Editing a minibinder against an Imm50 family immunity protein

The target is an Imm50 family immunity protein from Rossellomorea marisflavi, possibly a single domain of it.

Target sequence: MVNTNRLMNPQAITGIFGRMPLFKGSQLLTLQMKRDGPSLYIQIGTKETVEKKPLRWDEWDIVYIEISFWGGKDLKIQSFGTFNAIEQFKIEDGEESAFINIQCSNGMAISCLLDWARVERITPGLIGGL

Starting binder, 77 residues: DLIFTLRSKKLGVAIEIETDDQDFLESLASSVRKLAKKDNIPAKVFVKGGKNEIYVFRSPGFDEKLDKVLQFVLSRL

The predicted pose of the binder on its target:
């Protein structure tokens, strides 16, 4: 479950989907780290039903959600693969920091301590399209 | 400044490292190629100014082979 206490701009997601998705069955496509920016950045492709279509969206069969995580430490990544289907996506609030954990059905797992998360971008996409 | 990216691809996984430190990029590329050769890991390192792309291809034992390369790269960051 994604706790929104440390998630900035959660309304970008809930405004489109009507609620915070669990992300089960969504695909983890990209993971990125920067020294001079967010400690961790992810891109998720989801097929969750869109309840409130943004006006500029035309046609899509997947929605890409990009989230950044700031103040991260103790990053652990294992078994990142070619198809990382999310089984569980958790952001849990802790005493002095939050804890992110993503578990995928292919055995992929990522965990990290962090200060803040932010919804950066949500874009429509077409699988196989350019 | 340093950017590390993992991308899932149909035929494998791309590990991308971008930084201004050209000596680091060259040393890393050389080390990854040696690791891949030593452990028979089907991988290629593509070098573009300021960026390495390490592509690990799907093969038998892929999860173990990819993890070896990934942990090696992470240990150098």

The site comprises a target strand from L28 to K34, the loop residues R35 and D36, and a second stretch around I77 to N84. The binder's first strand lies alongside the target strand, with binder L2, F4, L6 and S8 making backbone hydrogen bonds to target R35, M33, L31 and L29. Its second helix sits by the other stretch. All structures and outcomes here are computed predictions, not laboratory measurements. Each candidate is made from the running best and compared with it.

The candidate K48A/D67E ranks higher. Binder position 48, in the third strand, has no steady target contact with either side chain. In the second helix, D67 grazes target I77, Q78 and S79, while the longer E67 grazes only S79. These contacts do not explain the gain, but both edits enter the running best.

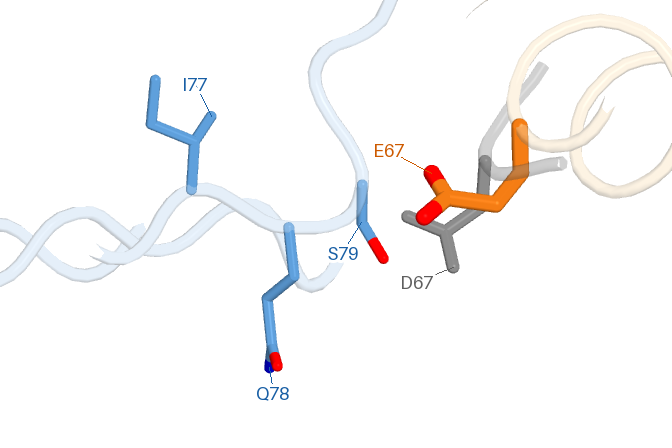
D67E beside target I77, Q78 and S79, with the old side chain gray, the new one orange and target residues blue. Throughout, dashed lines are the polar contacts of just the one model drawn; the description keeps to bonds found in a majority of the models.

With T5I/K10I, the modelled interaction gets weaker. Binder T5, on the first strand, both touches target Q32 and hydrogen bonds to it. Isoleucine keeps the packing but has no hydroxyl for the bond. Loop position 10 stays clear of the target, so the lost bond is a plausible cause. The pair is dropped.

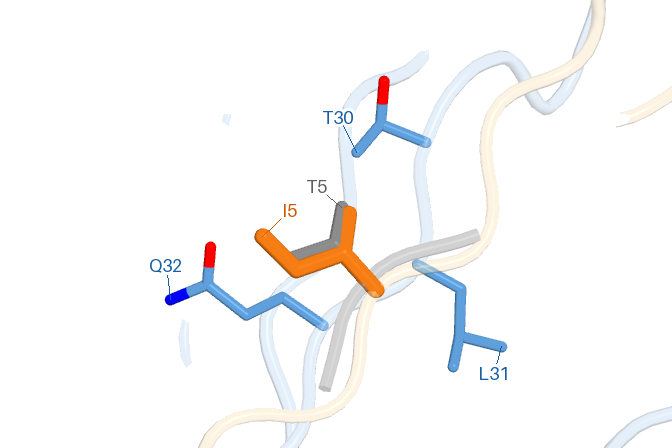
T5I with target T30, L31 and Q32.

L6E/S8N/R58E ranks far lower, and no reliable placement is found for the binder. In the running best, L6 rests against target L31 and F80, S8 fits against L29, F80 and T82, and the loop residue R58 leans on T82. Putting a charge between two hydrophobic side chains is probably costly, though the other edits may contribute.

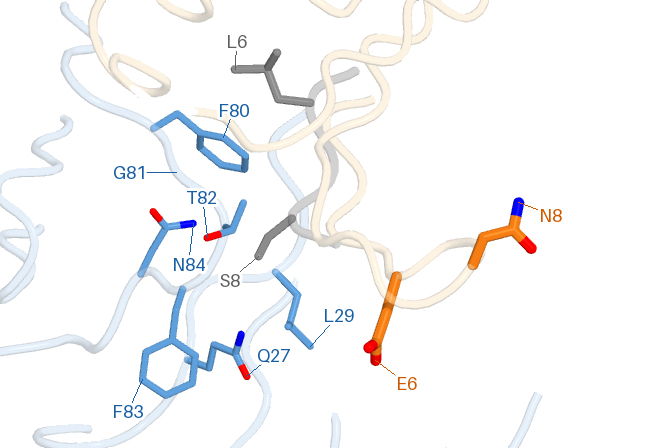
S8N and L6E laid onto the earlier design's pose, near target L29, F80, G81 and T82.

R7I/V13N is predicted to bind much worse, again without a trustworthy pose. Binder R7 had lain against target T30, and V13, on the second strand, against F80, G81 and T82. A polar asparagine may suit that patch poorly, and isoleucine lacks arginine's reach and charge. The two effects cannot be separated.

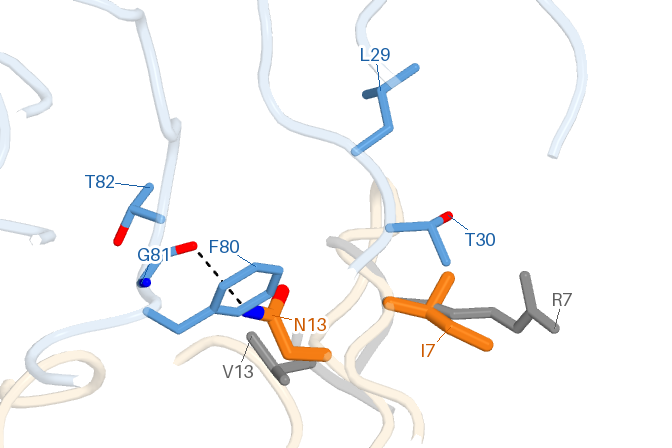
V13N and R7I with target L29, T30, F80, G81 and T82.

R7Y/E67Q also ranks far lower and leaves the binder's position uncertain. An aromatic ring replaces the flexible arginine beside target T30, and binder position 67, which only brushed target S79, loses its charge. Two large losses now involve R7, suggesting that it matters, although neither isolates it.

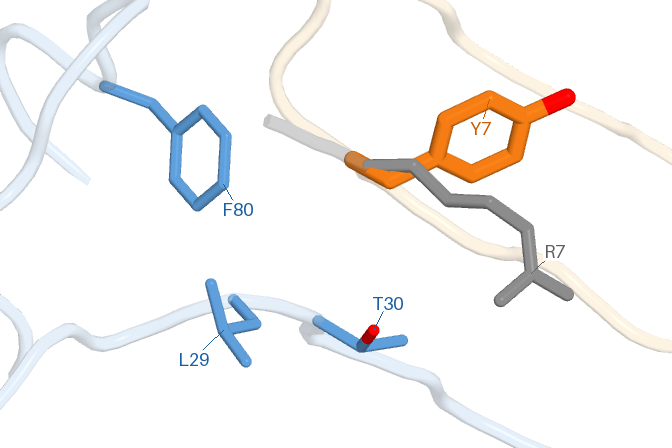
R7Y with target L29, T30 and F80.

For I3A/G12L/V13Y, the modelled interaction gets much weaker, with no dependable complex to inspect. Alanine removes most of the first-strand side chain that covered target Q32 and K34. Meanwhile, bulk is added at binder G12, which skimmed target T82, and at V13, where tyrosine may crowd target F80 and G81. None of these edits is kept.

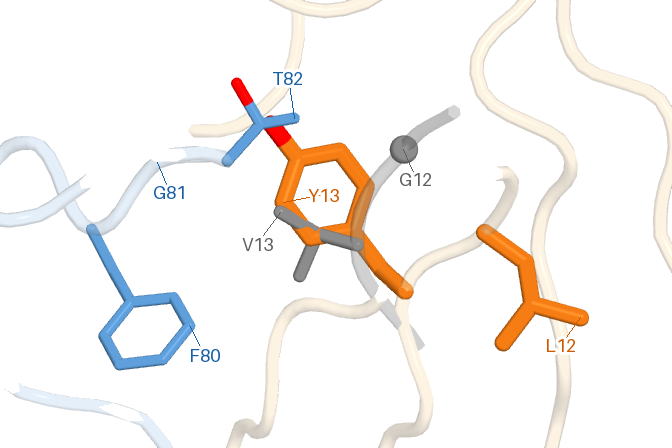
V13Y and G12L laid onto the earlier design's pose, beside target F80, G81 and T82.

D1G/R58Q is predicted to be harmless, ranking about level. Binder D1 holds a negative charge near target D36, and glycine removes it while making a backbone hydrogen bond to that residue. However, Q58 hardly reaches target T82, and binder S8 loses its packing on L29 and its bond to the T82 backbone. Gains and losses may cancel, and the running best stands.

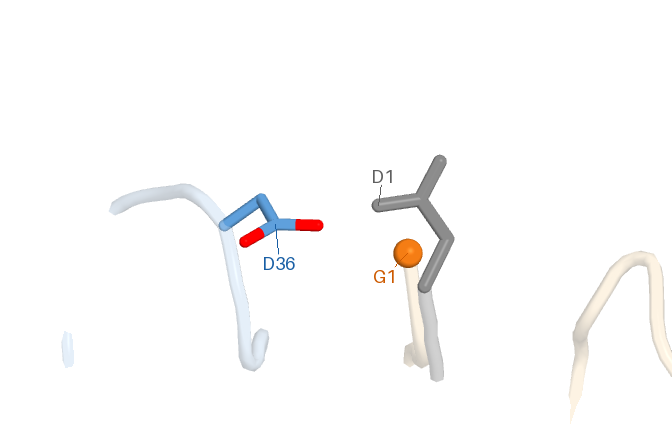
D1G beside target D36.

E67L/L74F/L77Y ranks lower. All three positions, in the binder's second helix and tail, go from slight contact to real packing: L67 on target I77, F74 on M33, K34 and R35, and Y77 on R35. Elsewhere, binder F62 loses contact with target T82. The added bulk may shift the helix at the expense of the overall fit, and the candidate is set aside.

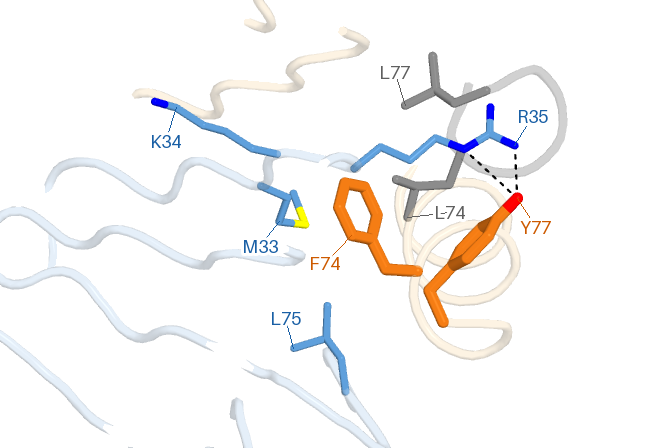
L74F and L77Y with target M33, K34 and R35, the old binder laid onto the new pose.

K9E/L66M is predicted to bind much better. Before and after, binder position 9 in the first strand only skims target T82, and position 66 in the second helix only skims F80. The new contacts appear elsewhere: binder E67 packs against target Q78, and Q71 regains a hydrogen bond to the I77 backbone. The edits may help the helix settle, though neither can be credited alone. Both are carried forward.

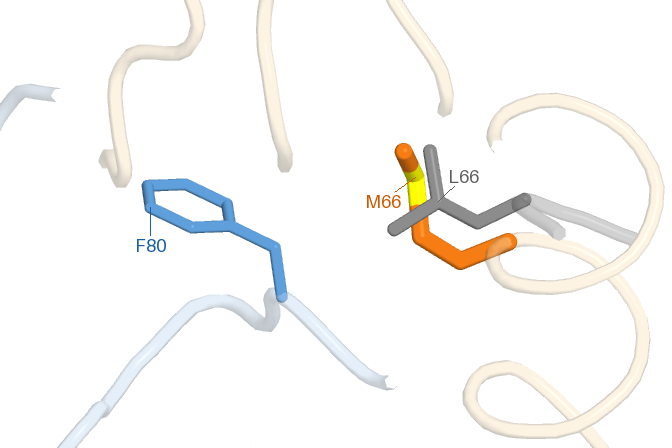
L66M beside target F80.

The candidate L6S/E67Y ranks far lower, with no convincing pose. Serine is too small and polar to replace leucine against target L31 and F80. Tyrosine displaces a glutamate that now packs on target Q78 and hydrogen bonds to the S79 backbone. Either loss could account for the result.

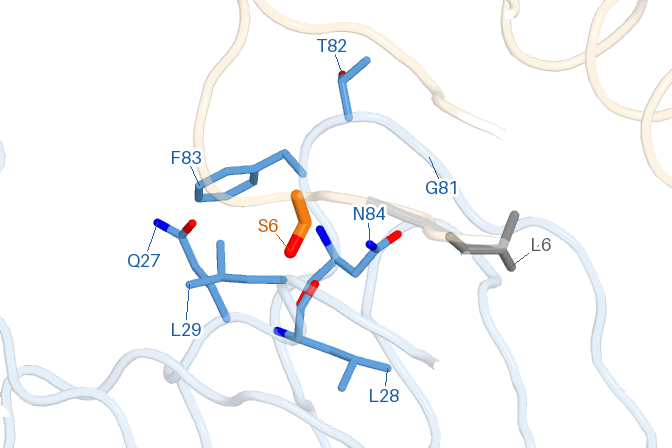
L6S laid onto the earlier design's pose, with target L28, L29, G81 and T82 among the residues drawn.

F4W/T5Q is predicted to be very harmful, and the binder has no clear placement. Binder F4 had paired with target M33 through its backbone and packed against it, while T5 bonded to Q32. Both replacements are larger, so they may overfill a closely matched stretch of paired strands.

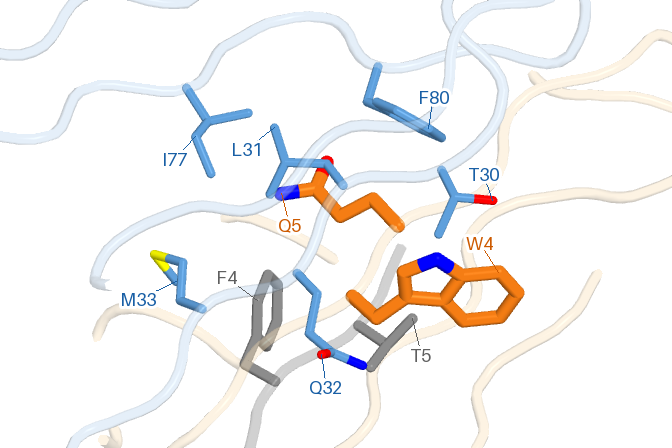
F4W and T5Q laid onto the earlier design's pose, near target L31, Q32, M33 and I77.

With S8A/G12L/F57E, the modelled interaction gets stronger. Binder A8 gives up serine's extra hydrogen bond to the target L29 backbone, but keeps the strand pairing and packs on L29 as well as F80 and T82. A methyl group plausibly suits this largely nonpolar spot. Binder L12 only grazes target T82, as glycine did, position 57 in the fourth strand stays off the interface, and L74 gains packing on target I77.

All three edits join the running best, with the credit undivided. Since G12L is tolerated here, I3A or V13Y becomes the likelier cause of the earlier loss.

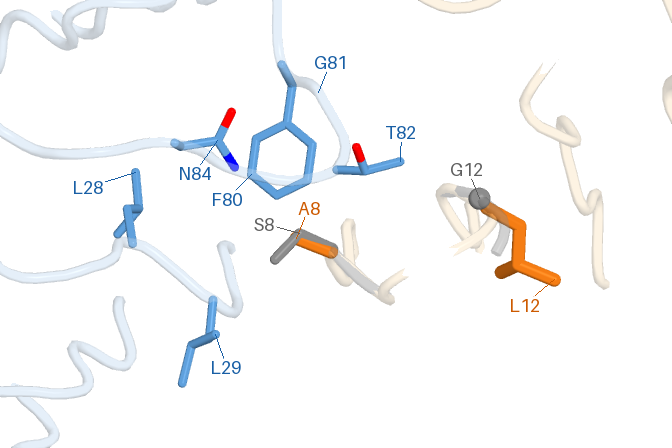
S8A and G12L with target L29, F80, G81 and T82.

A8E/L11F ranks far lower. Binder E8 keeps alanine's contacts and adds hydrogen bonds to target N84 and the backbone of F83 and N84, while loop position 11 loses its slight touch on T82. However, binder V13 slips off target T82, and E67 and L70 both lose Q78. Accommodating a long, charged side chain may cost more than its new bonds return.

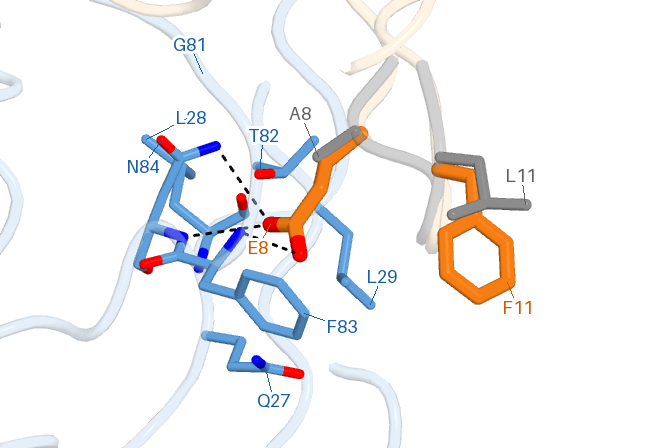
A8E and L11F with target L29, T82, F83 and N84.

L2R/Q71N/L74H is predicted to bind much worse. Binder L2 paired with and packed on target R35, whereas R2 only brushes M33 to R35, perhaps repelled by the positive charges there. In the helix, the shorter N71 loses the bond to the target I77 backbone, and H74 no longer packs on I77. Binder D1 also loses a bond to the target D36 backbone, and E67 and L70 leave Q78, so strand and helix both loosen.

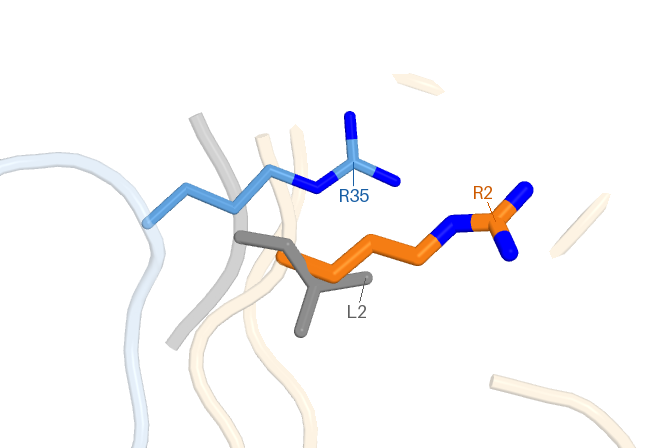
L2R beside target R35.

T5S/R7M ranks far lower too. Binder S5 retains the hydrogen bond to target Q32 but loses threonine's packing, and M7 leaves target T30, only grazing L29. Taken with the isoleucine variant, this suggests that position 5 benefits from both a hydroxyl and a methyl group, although losing R7 could explain much of the drop.

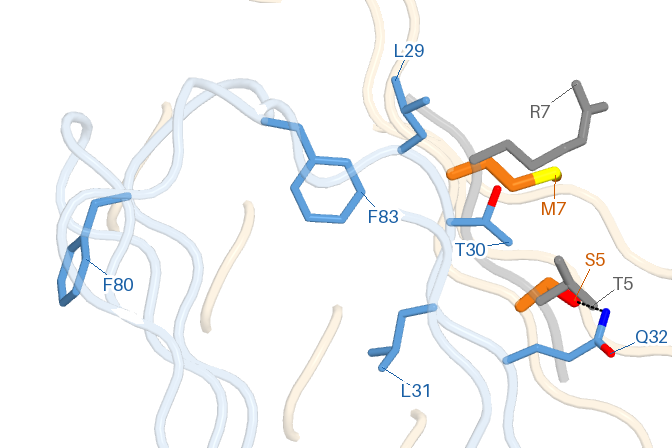
T5S and R7M with target L29, T30, L31 and Q32.

For L6Y/Q71H, the modelled interaction gets much weaker, and no credible pose emerges. Tyrosine may be too large for leucine's place against target L31 and F80, while histidine may not reproduce glutamine's bond to the I77 backbone. Charged, small polar and aromatic replacements for binder L6 have all accompanied large losses, always alongside other edits.

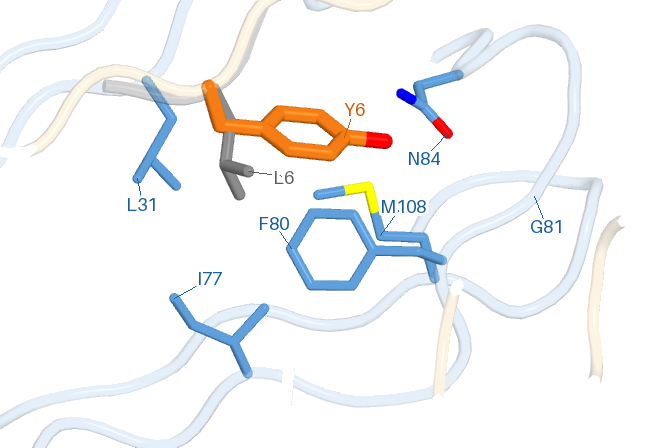
L6Y with target L31, I77, F80 and G81.

The best design overall carries S8A/K9E/G12L/K48A/F57E/L66M/D67E. It ranks far higher than the start, and its interface is predicted with confidence.

Final sequence: DLIFTLRAEKLLVAIEIETDDQDFLESLASSVRKLAKKDNIPAKVFVAGGKNEIYVERSPGFDEKMEKVLQFVLSRL

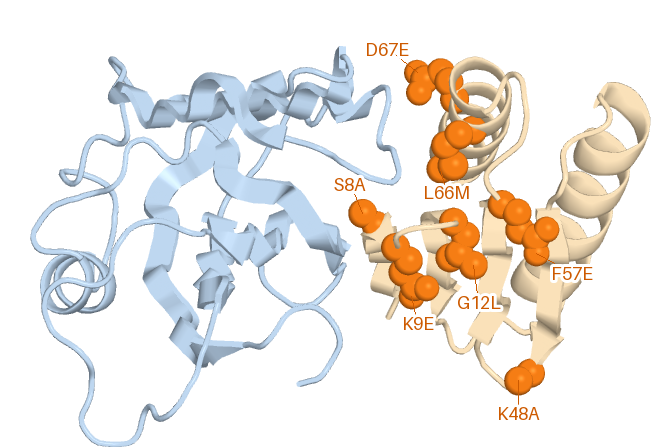
The whole final complex, with the target pale blue, the binder pale orange and the side chains that differ from the start as orange spheres.

The predictions favor a binder that pairs a strand with target L29 to R35 and fits its side chains closely. On that strand, they favor leucine at binder position 2 against target R35, isoleucine at 3 over Q32 and K34, and phenylalanine at 4 against M33. Threonine at 5 both bonds to and packs on target Q32, leucine at 6 meets L31 and F80, and arginine at 7 lies on T30. Around target F80 to T82, compact nonpolar residues appear best, with alanine at binder position 8 and valine at 13, supported by R58 and F62 on T82.

In the binder's helix, the favored arrangement has E67 reaching the target S79 backbone and packing with L70 on Q78, while Q71 bonds to the I77 backbone and the hydrophobic L74 rests against I77. Because edits came in groups, these preferences remain inferences. The predictions argue against charge at binder positions 6 and 8, positive charge facing target R35, larger aromatics along the paired strand, and extra contacts gained at the cost of the existing fit.